The starting design is a nanobody modelled against a virulence factor domain-containing protein from the Terrabacteria group. Its CDR2 loop lies mainly against the target's helices, while CDR3 reaches across to the strands.

Target: MGRSKFQVMYWKHIPSQVKAWEGDIQAKRMLPDYFQAAIDAYAMKDGSTDMDAYLDGWHWADAEERDGTPDEVIEVVVQELTAANPRSSLLNPT

Starting binder: EVQLVESGGGLVQPGGSLRLSCAASGFTLEGNIVAWYRQAPGKGRELVAGILVRDRLRYADSVKGRFTISRDNAKNTLYLQMNSLRPEDTAVYYCAALPFDEIGETEPPRYWGQGTLVTVSS

The two are predicted to dock like this:
Amino acid sequence: MGRSKFQVMYWKHIPSQVKAWEGDIQAKRMLPDYFQAAIDAYAMKDGSTDMDAYLDGWHWADAEERDGTPDEVIEVVVQELTAANPRSSLLNPT
Amino acid sequence: EVQLVESGGGLVQPGGSLRLSCAASGFTLEGNIVAWYRQAPGKGRELVAGILVRDRLRYADSVKGRFTISRDNAKNTLYLQMNSLRPEDTAVYYCAALPFDEIGETEPPRYWGQGTLVTVSS
Repeated sequence: MGRSKFQVMYWKHIPSQVKAWEGDIQAKRMLPDYFQAAIDAYAMKDGSTDMDAYLDGWHWADAEERDGTPDEVIEVVVQELTAANPRSSLLNPT
Repeated sequence: EVQLVESGGGLVQPGGSLRLSCAASGFTLEGNIVAWYRQAPGKGRELVAGILVRDRLRYADSVKGRFTISRDNAKNTLYLQMNSLRPEDTAVYYCAALPFDEIGETEPPRYWGQGTLVTVSS
């Protein structure tokens, strides 16, 4: 059973995409579009309308490992992120 | 080698229009962050308009409704249509690009053109 590494790209606290790899095999996937909508909404609300502030918010989290191929790991991680961040929670933060 | 080459600047009267072009080579504009910046004499460089992550558009408040950013993927060229120009739009306009693959890195590279001068004057 192979193990893949993965990283989640965030804008501040909001995830945007996942990349995974095992050796030279790699895969990437954007999260559902409402994650980007949330990033845009948060940037306007938080006053991060300055371009430098917007660009500084993007980062890759530390790599983690999971059993599976890169595609299998991405599917699981995307499902977990989506379940943890439903549309209503992201677009109406408390 | 990445090159961004702006063109289309010039002298125009207030209320006029100009269309700026930025031809890219060695770098694909589609899928990446690309933007127009401007720098007026004695001032800092400021964002004018950008095509950001997932093609989301961003405009400076001072140009909303007057300027339109667009990208022709087949020509690998970025445009800025500037309408209803004002004297305060006078600046050197720069094309900028940032590879999306590098956006999350500590010091992501940014590529800049040499600039094209826009002068709005009677």

Residues are numbered sequentially along each chain, without an antibody scheme, and mutations are always in the binder. The binder's Leu47, Leu52, Val53, Leu98, Phe100 and Ile103 cover a hydrophobic target surface formed by Met9, Met51, Tyr54, Leu55 and Trp58. Binder Arg54, Arg56 and Arg110 pair with target aspartates.

All structures and outcomes here come from comparing computer predictions, and none is measured. Each round is judged against the reference, the best design so far.

## Round 1

How does binding change with glutamate in place of Asp101, which forms a salt bridge with target Lys28, and proline in place of Thr106, which has no steady contact?

Result: The pair boosts predicted binding and enters the reference. Glu101 only grazes target Lys28 and Pro106 makes no lasting contact, so the contacts leave the gain unexplained.

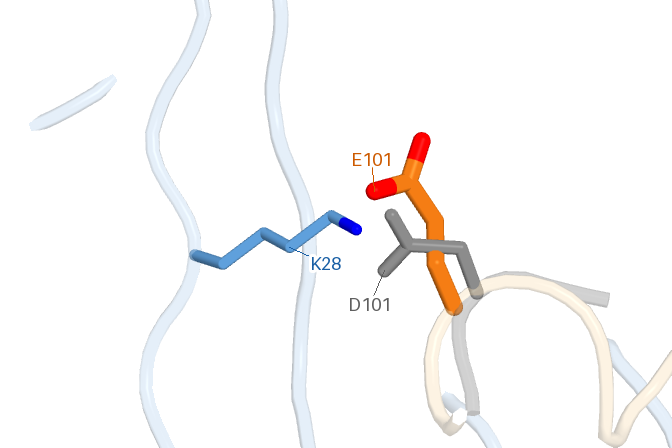
Glutamate in place of Asp101 near target Lys28, with the old side chain gray, the new one orange and the target blue. Here and below, any dashes link polar atoms that lie close in one sampled model; a bond that most other predictions lack is treated as absent in the text.

## Round 2

Binder Leu52 rests on target Met51 and Tyr54, and binder Glu105 brushes target Trp60. Should lysine in place of Leu52 and aspartate in place of Glu105 make binding worse?

Result: Yes, it is predicted to be far worse, and the reference stays. No reliable pose emerges, plausibly because a charge suits that hydrophobic patch poorly.

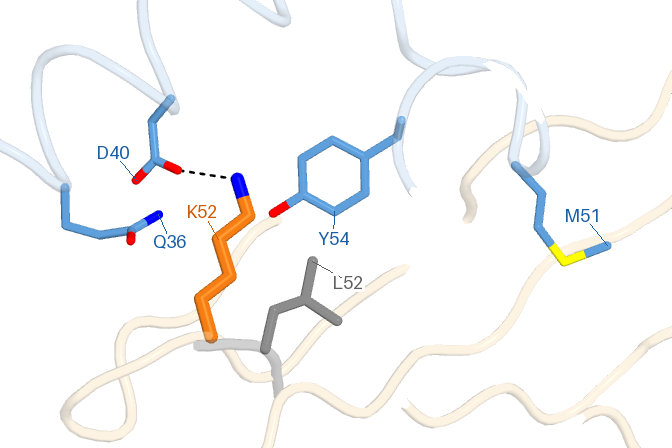
Lysine in place of Leu52, with target Gln36, Asp40, Met51 and Tyr54.

## Round 3

Binder Asn32 has no steady contact, while Ile103 lies against target Met9 and Trp58. Do serine in place of Asn32 and leucine in place of Ile103 raise, lower or preserve binding?

Result: They raise predicted binding, and both carry forward. Leu103 keeps those partners and adds a backbone hydrogen bond to target Trp60, while Ser32 stays unengaged. Binder Arg58 and Phe100 lose their packing against target Tyr54 and Gln17, respectively. Leucine's different branching may let the backbone approach the strand, though neither mutation is tested alone.

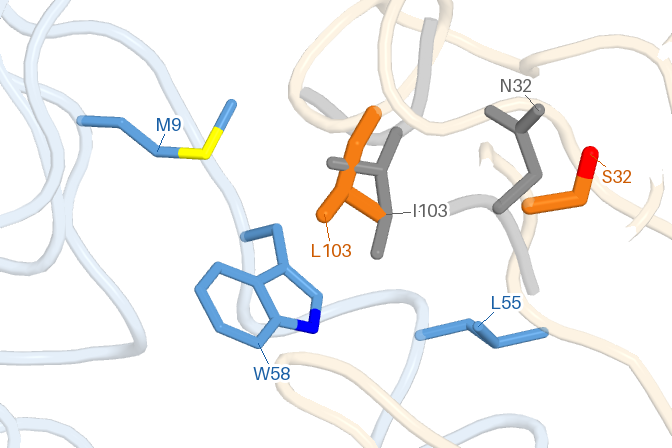
Leucine in place of Ile103 and serine in place of Asn32, with target Met9, Leu55 and Trp58.

## Round 4

Binder Gly104 skims target Met9 and Trp58 through Trp60. Binder Arg110 pairs with target Asp52 and leans on Leu55. Do leucine in place of Gly104 and asparagine in place of Arg110 compromise binding?

Result: Yes, severely in the prediction, and neither is kept. The binder cannot be placed confidently. Removing the charge that meets target Asp52 is one likely cause.

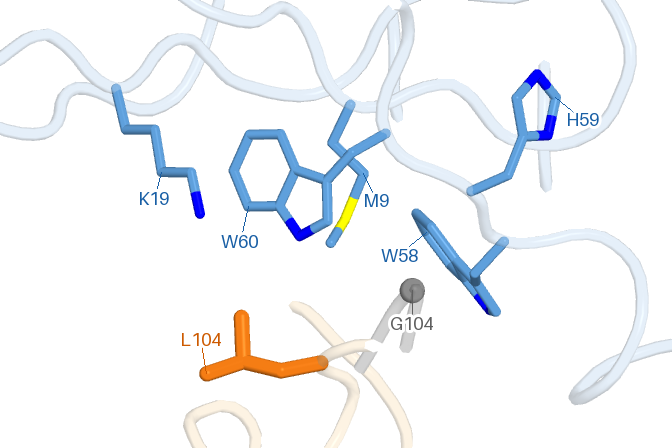
Leucine in place of Gly104, overlaid on the reference pose, with target Met9, Trp58 and Trp60.

## Round 5

Imagine proline in place of Val53, arginine in place of Glu102 and isoleucine in place of Leu103. Val53 touches target Gln36 and Trp58, Glu102 has no steady partner, and Leu103 engages target Met9, Trp58 and Trp60. How would affinity compare?

Result: Predicted affinity is far lower, with no dependable pose, and the reference holds. The starting design accommodates Ile103, so suspicion falls more on proline constraining CDR2 or on the charge reversal.

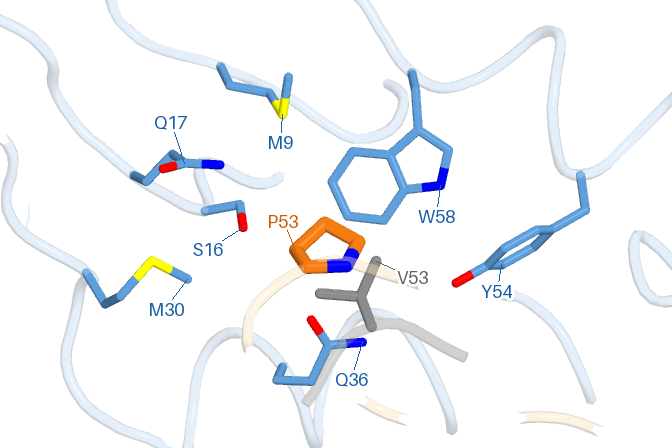
Proline in place of Val53, with target Met9, Gln36 and Trp58.

## Round 6

Binder Leu52 sits on target Met51 and Tyr54, while binder Arg58 lightly touches target residues including Met44 and Ser48. What do aspartate in place of Leu52 and phenylalanine in place of Arg58 do to binding?

Result: They sharply erode predicted binding and are dropped. The pose is uncertain. Both charges at position 52 now accompany large losses, suggesting a hydrophobic preference, although neither is isolated.

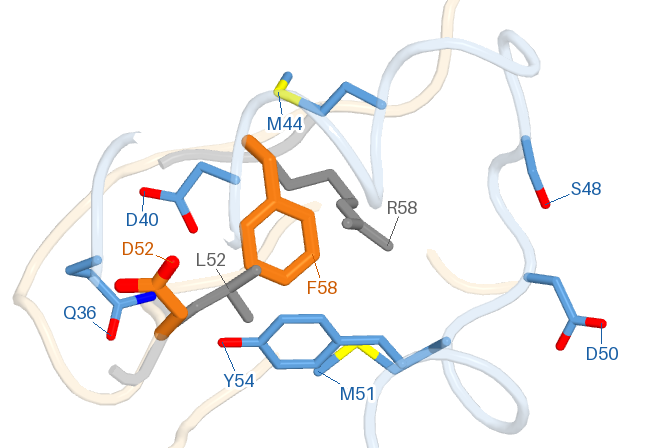
Phenylalanine in place of Arg58 and aspartate in place of Leu52, overlaid on the reference pose, with target Met44, Met51 and Tyr54.

## Round 7

Should the design bind worse with valine in place of both Glu102 and Pro108, and glutamate in place of Pro109, all CDR3 residues without steady contacts?

Result: No, it is expected to bind better, and it becomes the reference. The new residues also lack stable partners, and binder Leu98 loosens from target Leu55. The contacts do not explain the gain, which may reflect loop shape.

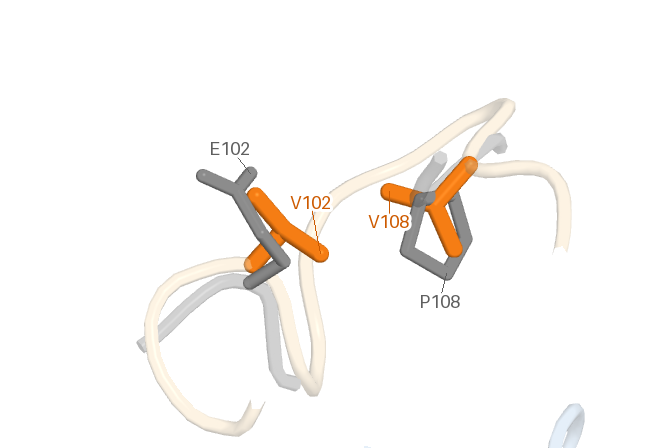
Valine in place of both Glu102 and Pro108, with no target residue near enough to draw.

## Round 8

Binder Arg54 forms a salt bridge with target Asp33, hydrogen-bonds to the Leu31 backbone and lies along Met30 and Gln36. Binder Glu105 grazes target Trp60, and binder Val108 is unengaged. Do tyrosine in place of Arg54 and proline in place of both Glu105 and Val108 raise, lower or preserve binding?

Result: They greatly lower predicted binding and are discarded. No convincing pose appears. Tyrosine cannot reproduce the salt bridge, and the prolines may also constrain CDR3.

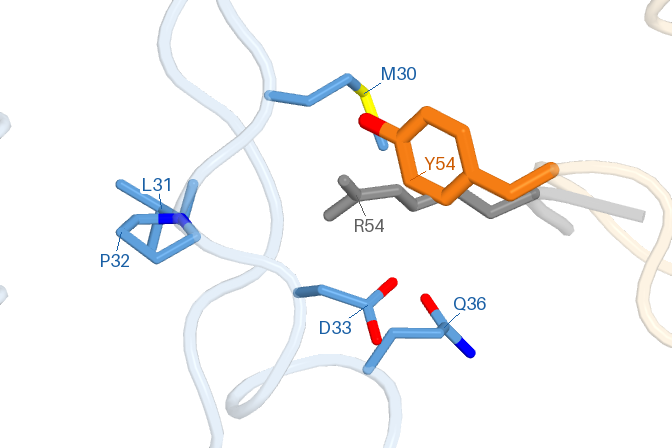
Tyrosine in place of Arg54, overlaid on the reference pose, with target Met30, Leu31, Asp33 and Gln36.

## Round 9

Binder Arg54 and Arg110 pair with target Asp33 and Asp52, and binder Leu103 meets target Met9, Trp58 and Trp60. Do serine in place of Arg54, glutamine in place of Leu103 and tyrosine in place of Arg110 compromise binding?

Result: Yes, computed binding falls steeply, and the reference stands. The pose is unresolved, probably because two charge pairs and a hydrophobic side chain go at once.

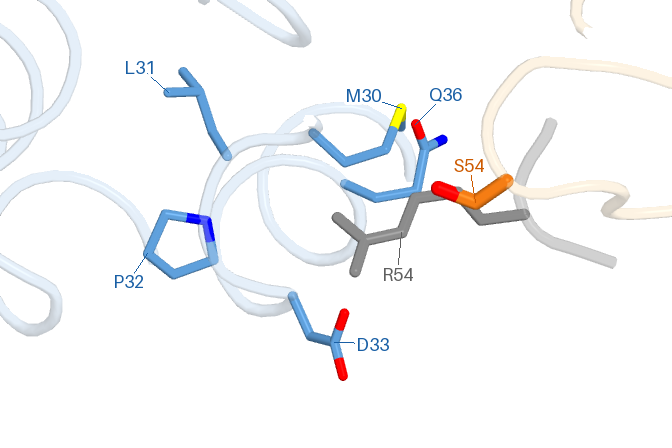
Serine in place of Arg54, with target Met30, Leu31, Asp33 and Gln36.

## Round 10

Binder Leu52 covers target Met51 and Tyr54, binder Val53 meets target Gln36 and Trp58, and binder Arg58 touches target Met44 and the Ser48 backbone. How would affinity compare with glycine in place of Leu52, tyrosine in place of Val53 and threonine in place of Arg58?

Result: Modelled affinity is much lower, so none is kept. The binder docks differently. Tyr53 hydrogen-bonds to target Asp40, rests on Met44 and pairs backbones with Thr49. Binder Thr58 meets target Asp50, which Gly52 scarcely reaches. These contacts apparently cannot replace the original hydrophobic fit.

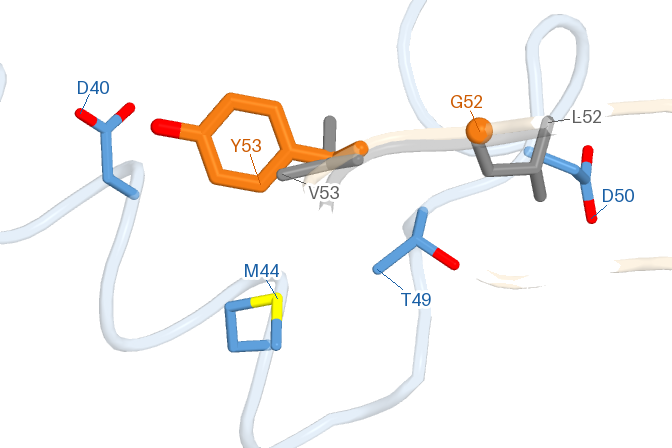
Tyrosine in place of Val53 and glycine in place of Leu52, in the variant's pose, with target Asp40, Met44, Thr49 and Asp50.

## Round 11

Binder Val53 contacts target Gln36 and Trp58, binder Leu103 contacts target Met9, Trp58 and Trp60, and binder Glu109 is unengaged. How does binding respond to proline in place of both Val53 and Glu109, with isoleucine in place of Leu103?

Result: Predicted binding erodes badly, without a trustworthy pose, and the reference remains. Pro53 and Ile103 recur from round 5, which points toward one or both.

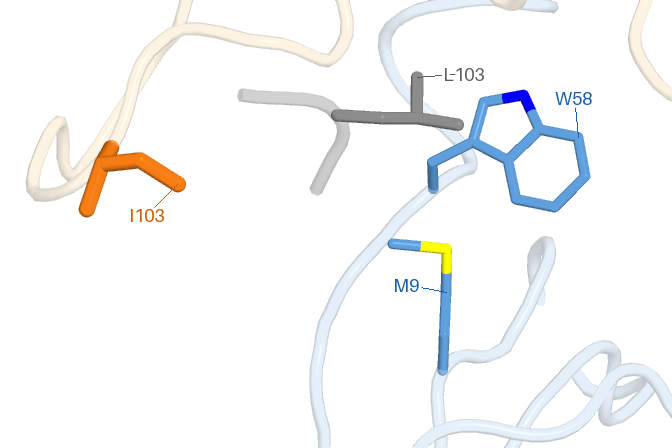
Isoleucine in place of Leu103, overlaid on the reference pose, with target Met9 and Trp58.

## Round 12

Binder Ile33 presses on target Leu55, which binder Leu98 just reaches. Binder Arg58 contacts target Met44 and Ser48. Should lysine in place of Ile33, methionine in place of Arg58 and valine in place of Leu98 worsen binding?

Result: Yes, it is predicted to be far worse, and all are set aside. There is no reliable pose. A charge beside the target's nonpolar Leu55 may contribute.

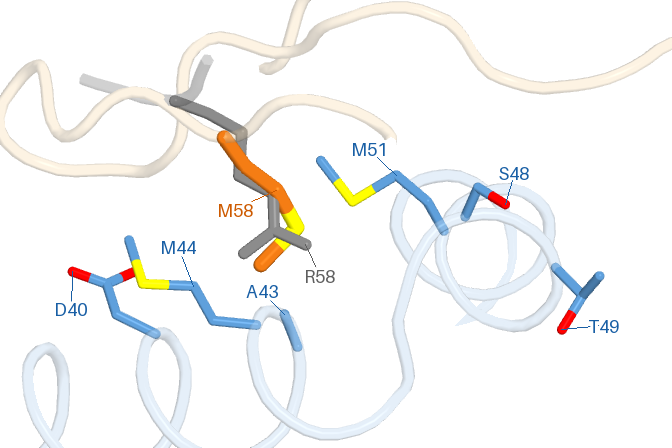
Methionine in place of Arg58, with target Met44, Ser48 and Thr49.

## Round 13

Binder Leu29, Pro99 and Glu107 have no steady contacts. Do phenylalanine in place of Leu29, alanine in place of Pro99 and isoleucine in place of Glu107 raise, lower or preserve binding?

Result: They raise predicted binding and join the reference. The pose shifts, and the Ile107 backbone hydrogen-bonds to target Trp60, while Phe29 and Ala99 remain unengaged. Binder Ile33 and Leu98 gain packing against target Trp58, and Leu98 regains target Leu55. Binder Tyr37, Arg58 and Leu103 release target Met51, Met44 and Met9, respectively. Together the mutations may help CDR3 settle along the strand.

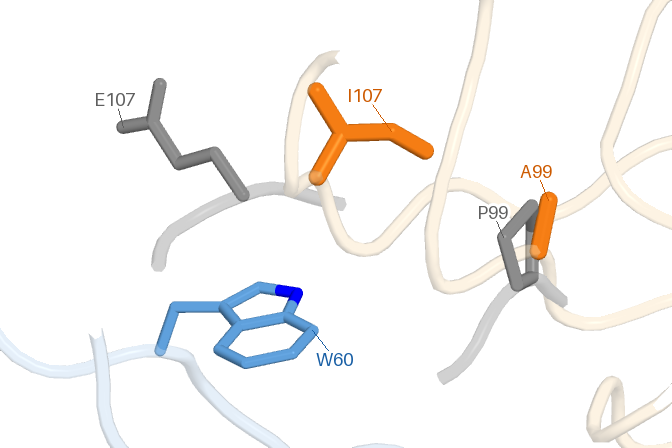
Isoleucine in place of Glu107 and alanine in place of Pro99, in the variant's pose, with target Trp60.

## Round 14

Binder Glu101 now pairs with target Lys19 and Lys28, binder Pro106 rests on target Gln7 and Trp60, and binder Val108 on target Trp58 and His59. Do aspartate in place of Glu101, threonine in place of Pro106 and proline in place of Val108 compromise binding?

Result: Yes, heavily in the prediction, with no clear pose, and the reference stays. All three restore starting residues, suggesting that the repositioned loop now depends on glutamate's reach, the newer packing or both.

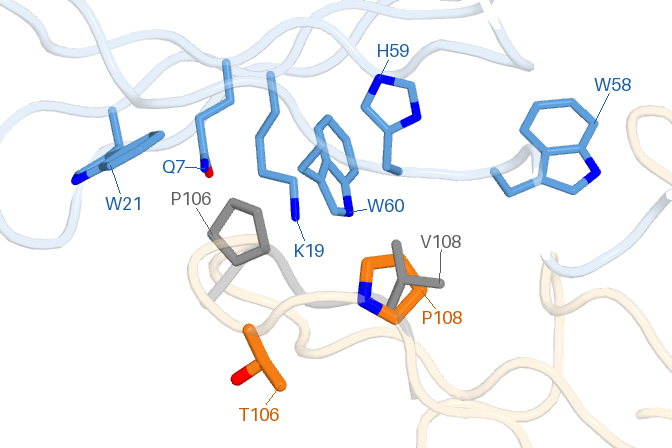
Proline in place of Val108 and threonine in place of Pro106, with target Gln7, Trp58, His59 and Trp60.

## Round 15

Picture lysine in place of Val53, which touches target Trp58, and arginine in place of Gly104, whose backbone hydrogen-bonds to target Lys19. How would affinity compare?

Result: Predicted affinity is comparable, so the reference is retained. Lys53 lies against target Met9 and Trp58, its hydrocarbon stem perhaps standing in for valine. Arg104 keeps the backbone bond and adds a salt bridge and hydrogen bond to target Asp24, yet the pair brings no net gain.

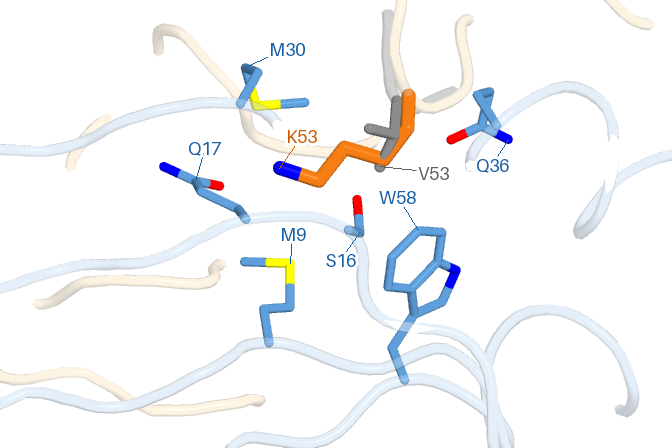
Lysine in place of Val53, with target Met9, Gln36 and Trp58.

## Round 16

What happens to binding with methionine in place of Leu98, which covers target Leu55 and Trp58, and alanine in place of Gly104, which hydrogen-bonds to target Lys19?

Result: Predicted binding stays about as it is, and the reference is unchanged. The contacts persist, presumably because methionine is similarly hydrophobic and the bond at 104 uses only the backbone.

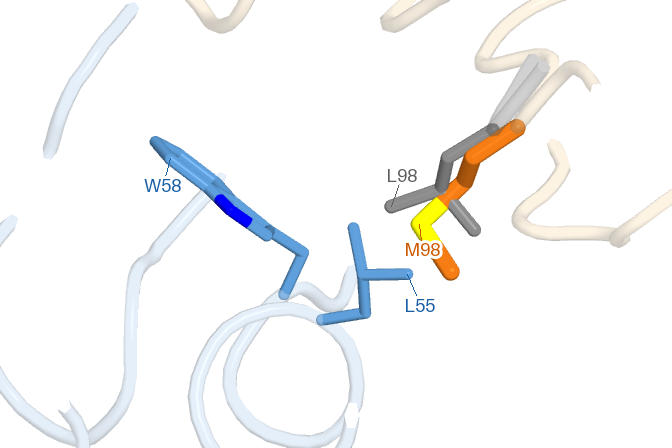
Methionine in place of Leu98, with target Leu55 and Trp58.

## Round 17

Binder Arg56 bridges target Asp33 and Asp40 and touches Gln36. Binder Phe100 engages target Met9, Trp58 and Trp60, and binder Val108 meets target Trp58 and His59. Should glycine in place of Arg56, methionine in place of Phe100 and leucine in place of Val108 worsen binding?

Result: Yes, it is expected to be far worse, and none carries forward. Gly56 has no steady partner. Met100 keeps target Met9 and the backbone bond to Trp60 but loses Trp58, while binder Leu108 adds target Trp60. The lost salt bridges and aromatic packing probably outweigh that addition.

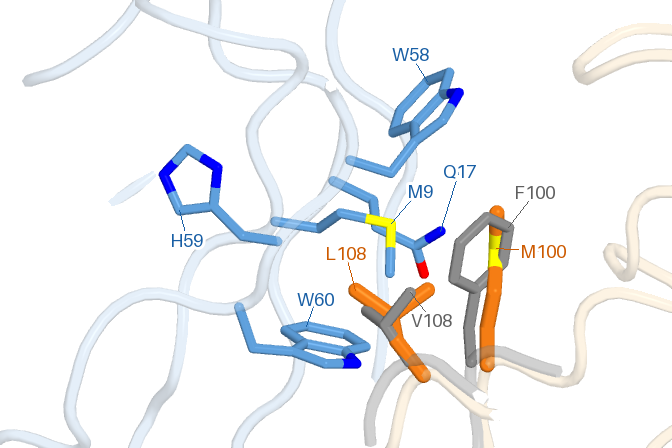
Leucine in place of Val108 and methionine in place of Phe100, with target Met9, Trp58, His59 and Trp60.

## Round 18

Binder Pro106 sits against target Gln7 and Trp60, and the binder's Ile107 backbone bonds to that tryptophan. Do threonine in place of Pro106 and arginine in place of Ile107 raise, lower or preserve binding?

Result: They lower computed binding by a wide margin and are dropped. Thr106 pairs backbones with target Trp60 and touches Asp62, but binder Arg107 finds no partner. Target Lys19 trades binder Glu101 and Gly104 for Val102 and Leu103, and binder Tyr37 gains a hydrogen bond to target Asp52. CDR3 seems to slip into a less favorable alignment.

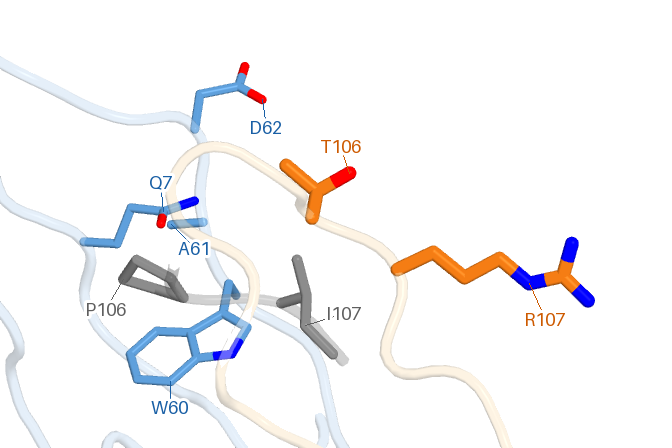
Threonine in place of Pro106 and arginine in place of Ile107, in the variant's pose, with target Gln7, Trp60 and Asp62.

## Round 19

Binder Ile33 covers target Leu55 and Trp58, binder Val108 meets target Trp58 and His59, and binder Arg110 holds target Asp52 and Leu55. Do valine in place of Ile33, tyrosine in place of Val108 and glycine in place of Arg110 compromise binding?

Result: Yes, predicted binding drops sharply, with no dependable pose, and none is kept. Every replacement of Arg110 accompanies a large loss, which implicates its salt bridge without isolating it.

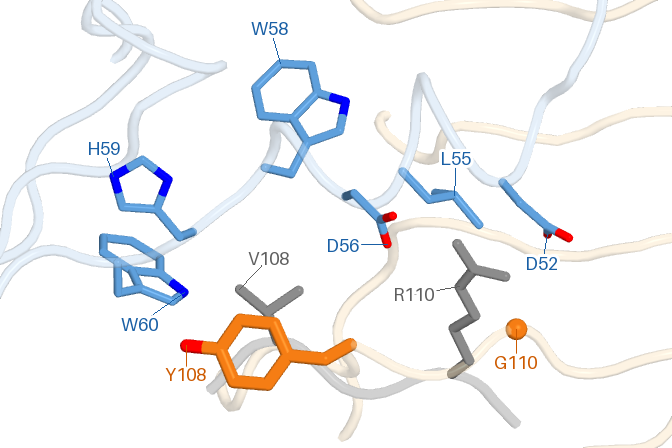
Tyrosine in place of Val108 and glycine in place of Arg110, with target Asp52, Leu55, Trp58 and His59.

## What does this target want?

The best design is the one from round 13, predicted to bind far better than the start, with a confidently modelled interface. It combines the mutations of rounds 1, 3, 7 and 13.

Final binder: EVQLVESGGGLVQPGGSLRLSCAASGFTFEGSIVAWYRQAPGKGRELVAGILVRDRLRYADSVKGRFTISRDNAKNTLYLQMNSLRPEDTAVYYCAALAFEVLGEPIVERYWGQGTLVTVSS

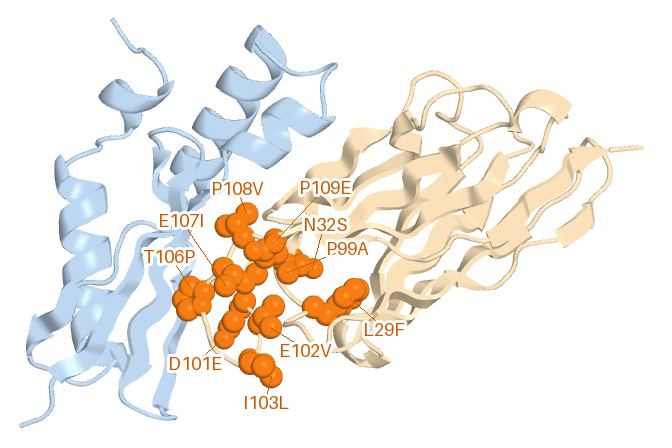
The final complex, with the target pale blue, the binder pale orange and side chains that differ from the start as orange spheres.

The predictions favor a hydrophobic center. Binder Leu47 and Leu52 cover target Met51, with Leu52 also on target Tyr54. Binder Ile33, Val53, Leu98, Phe100 and Val108 gather around target Trp58, with Ile33 and Leu98 also on target Leu55. Around this center they favor matched charges: binder Arg54 and Arg56 facing target Asp33 and Asp40, binder Arg110 facing target Asp52, and binder Glu101 facing target Lys19 and Lys28.

They also favor a CDR3 that sets Pro106 against target Trp60 and offers backbone hydrogen bonds from positions 100 and 107 to that residue, and from 104 to target Lys19. In this pose the binder tolerates lysine at 53, methionine at 98, and alanine or arginine at 104.

The predictions argue against removing the binder's arginines at 54, 56 or 110, placing a charge or glycine at 52 or proline at 53, and disturbing positions 106 to 108 once they lie along the strand. Because every round combines mutations, these single-position lessons remain inferences.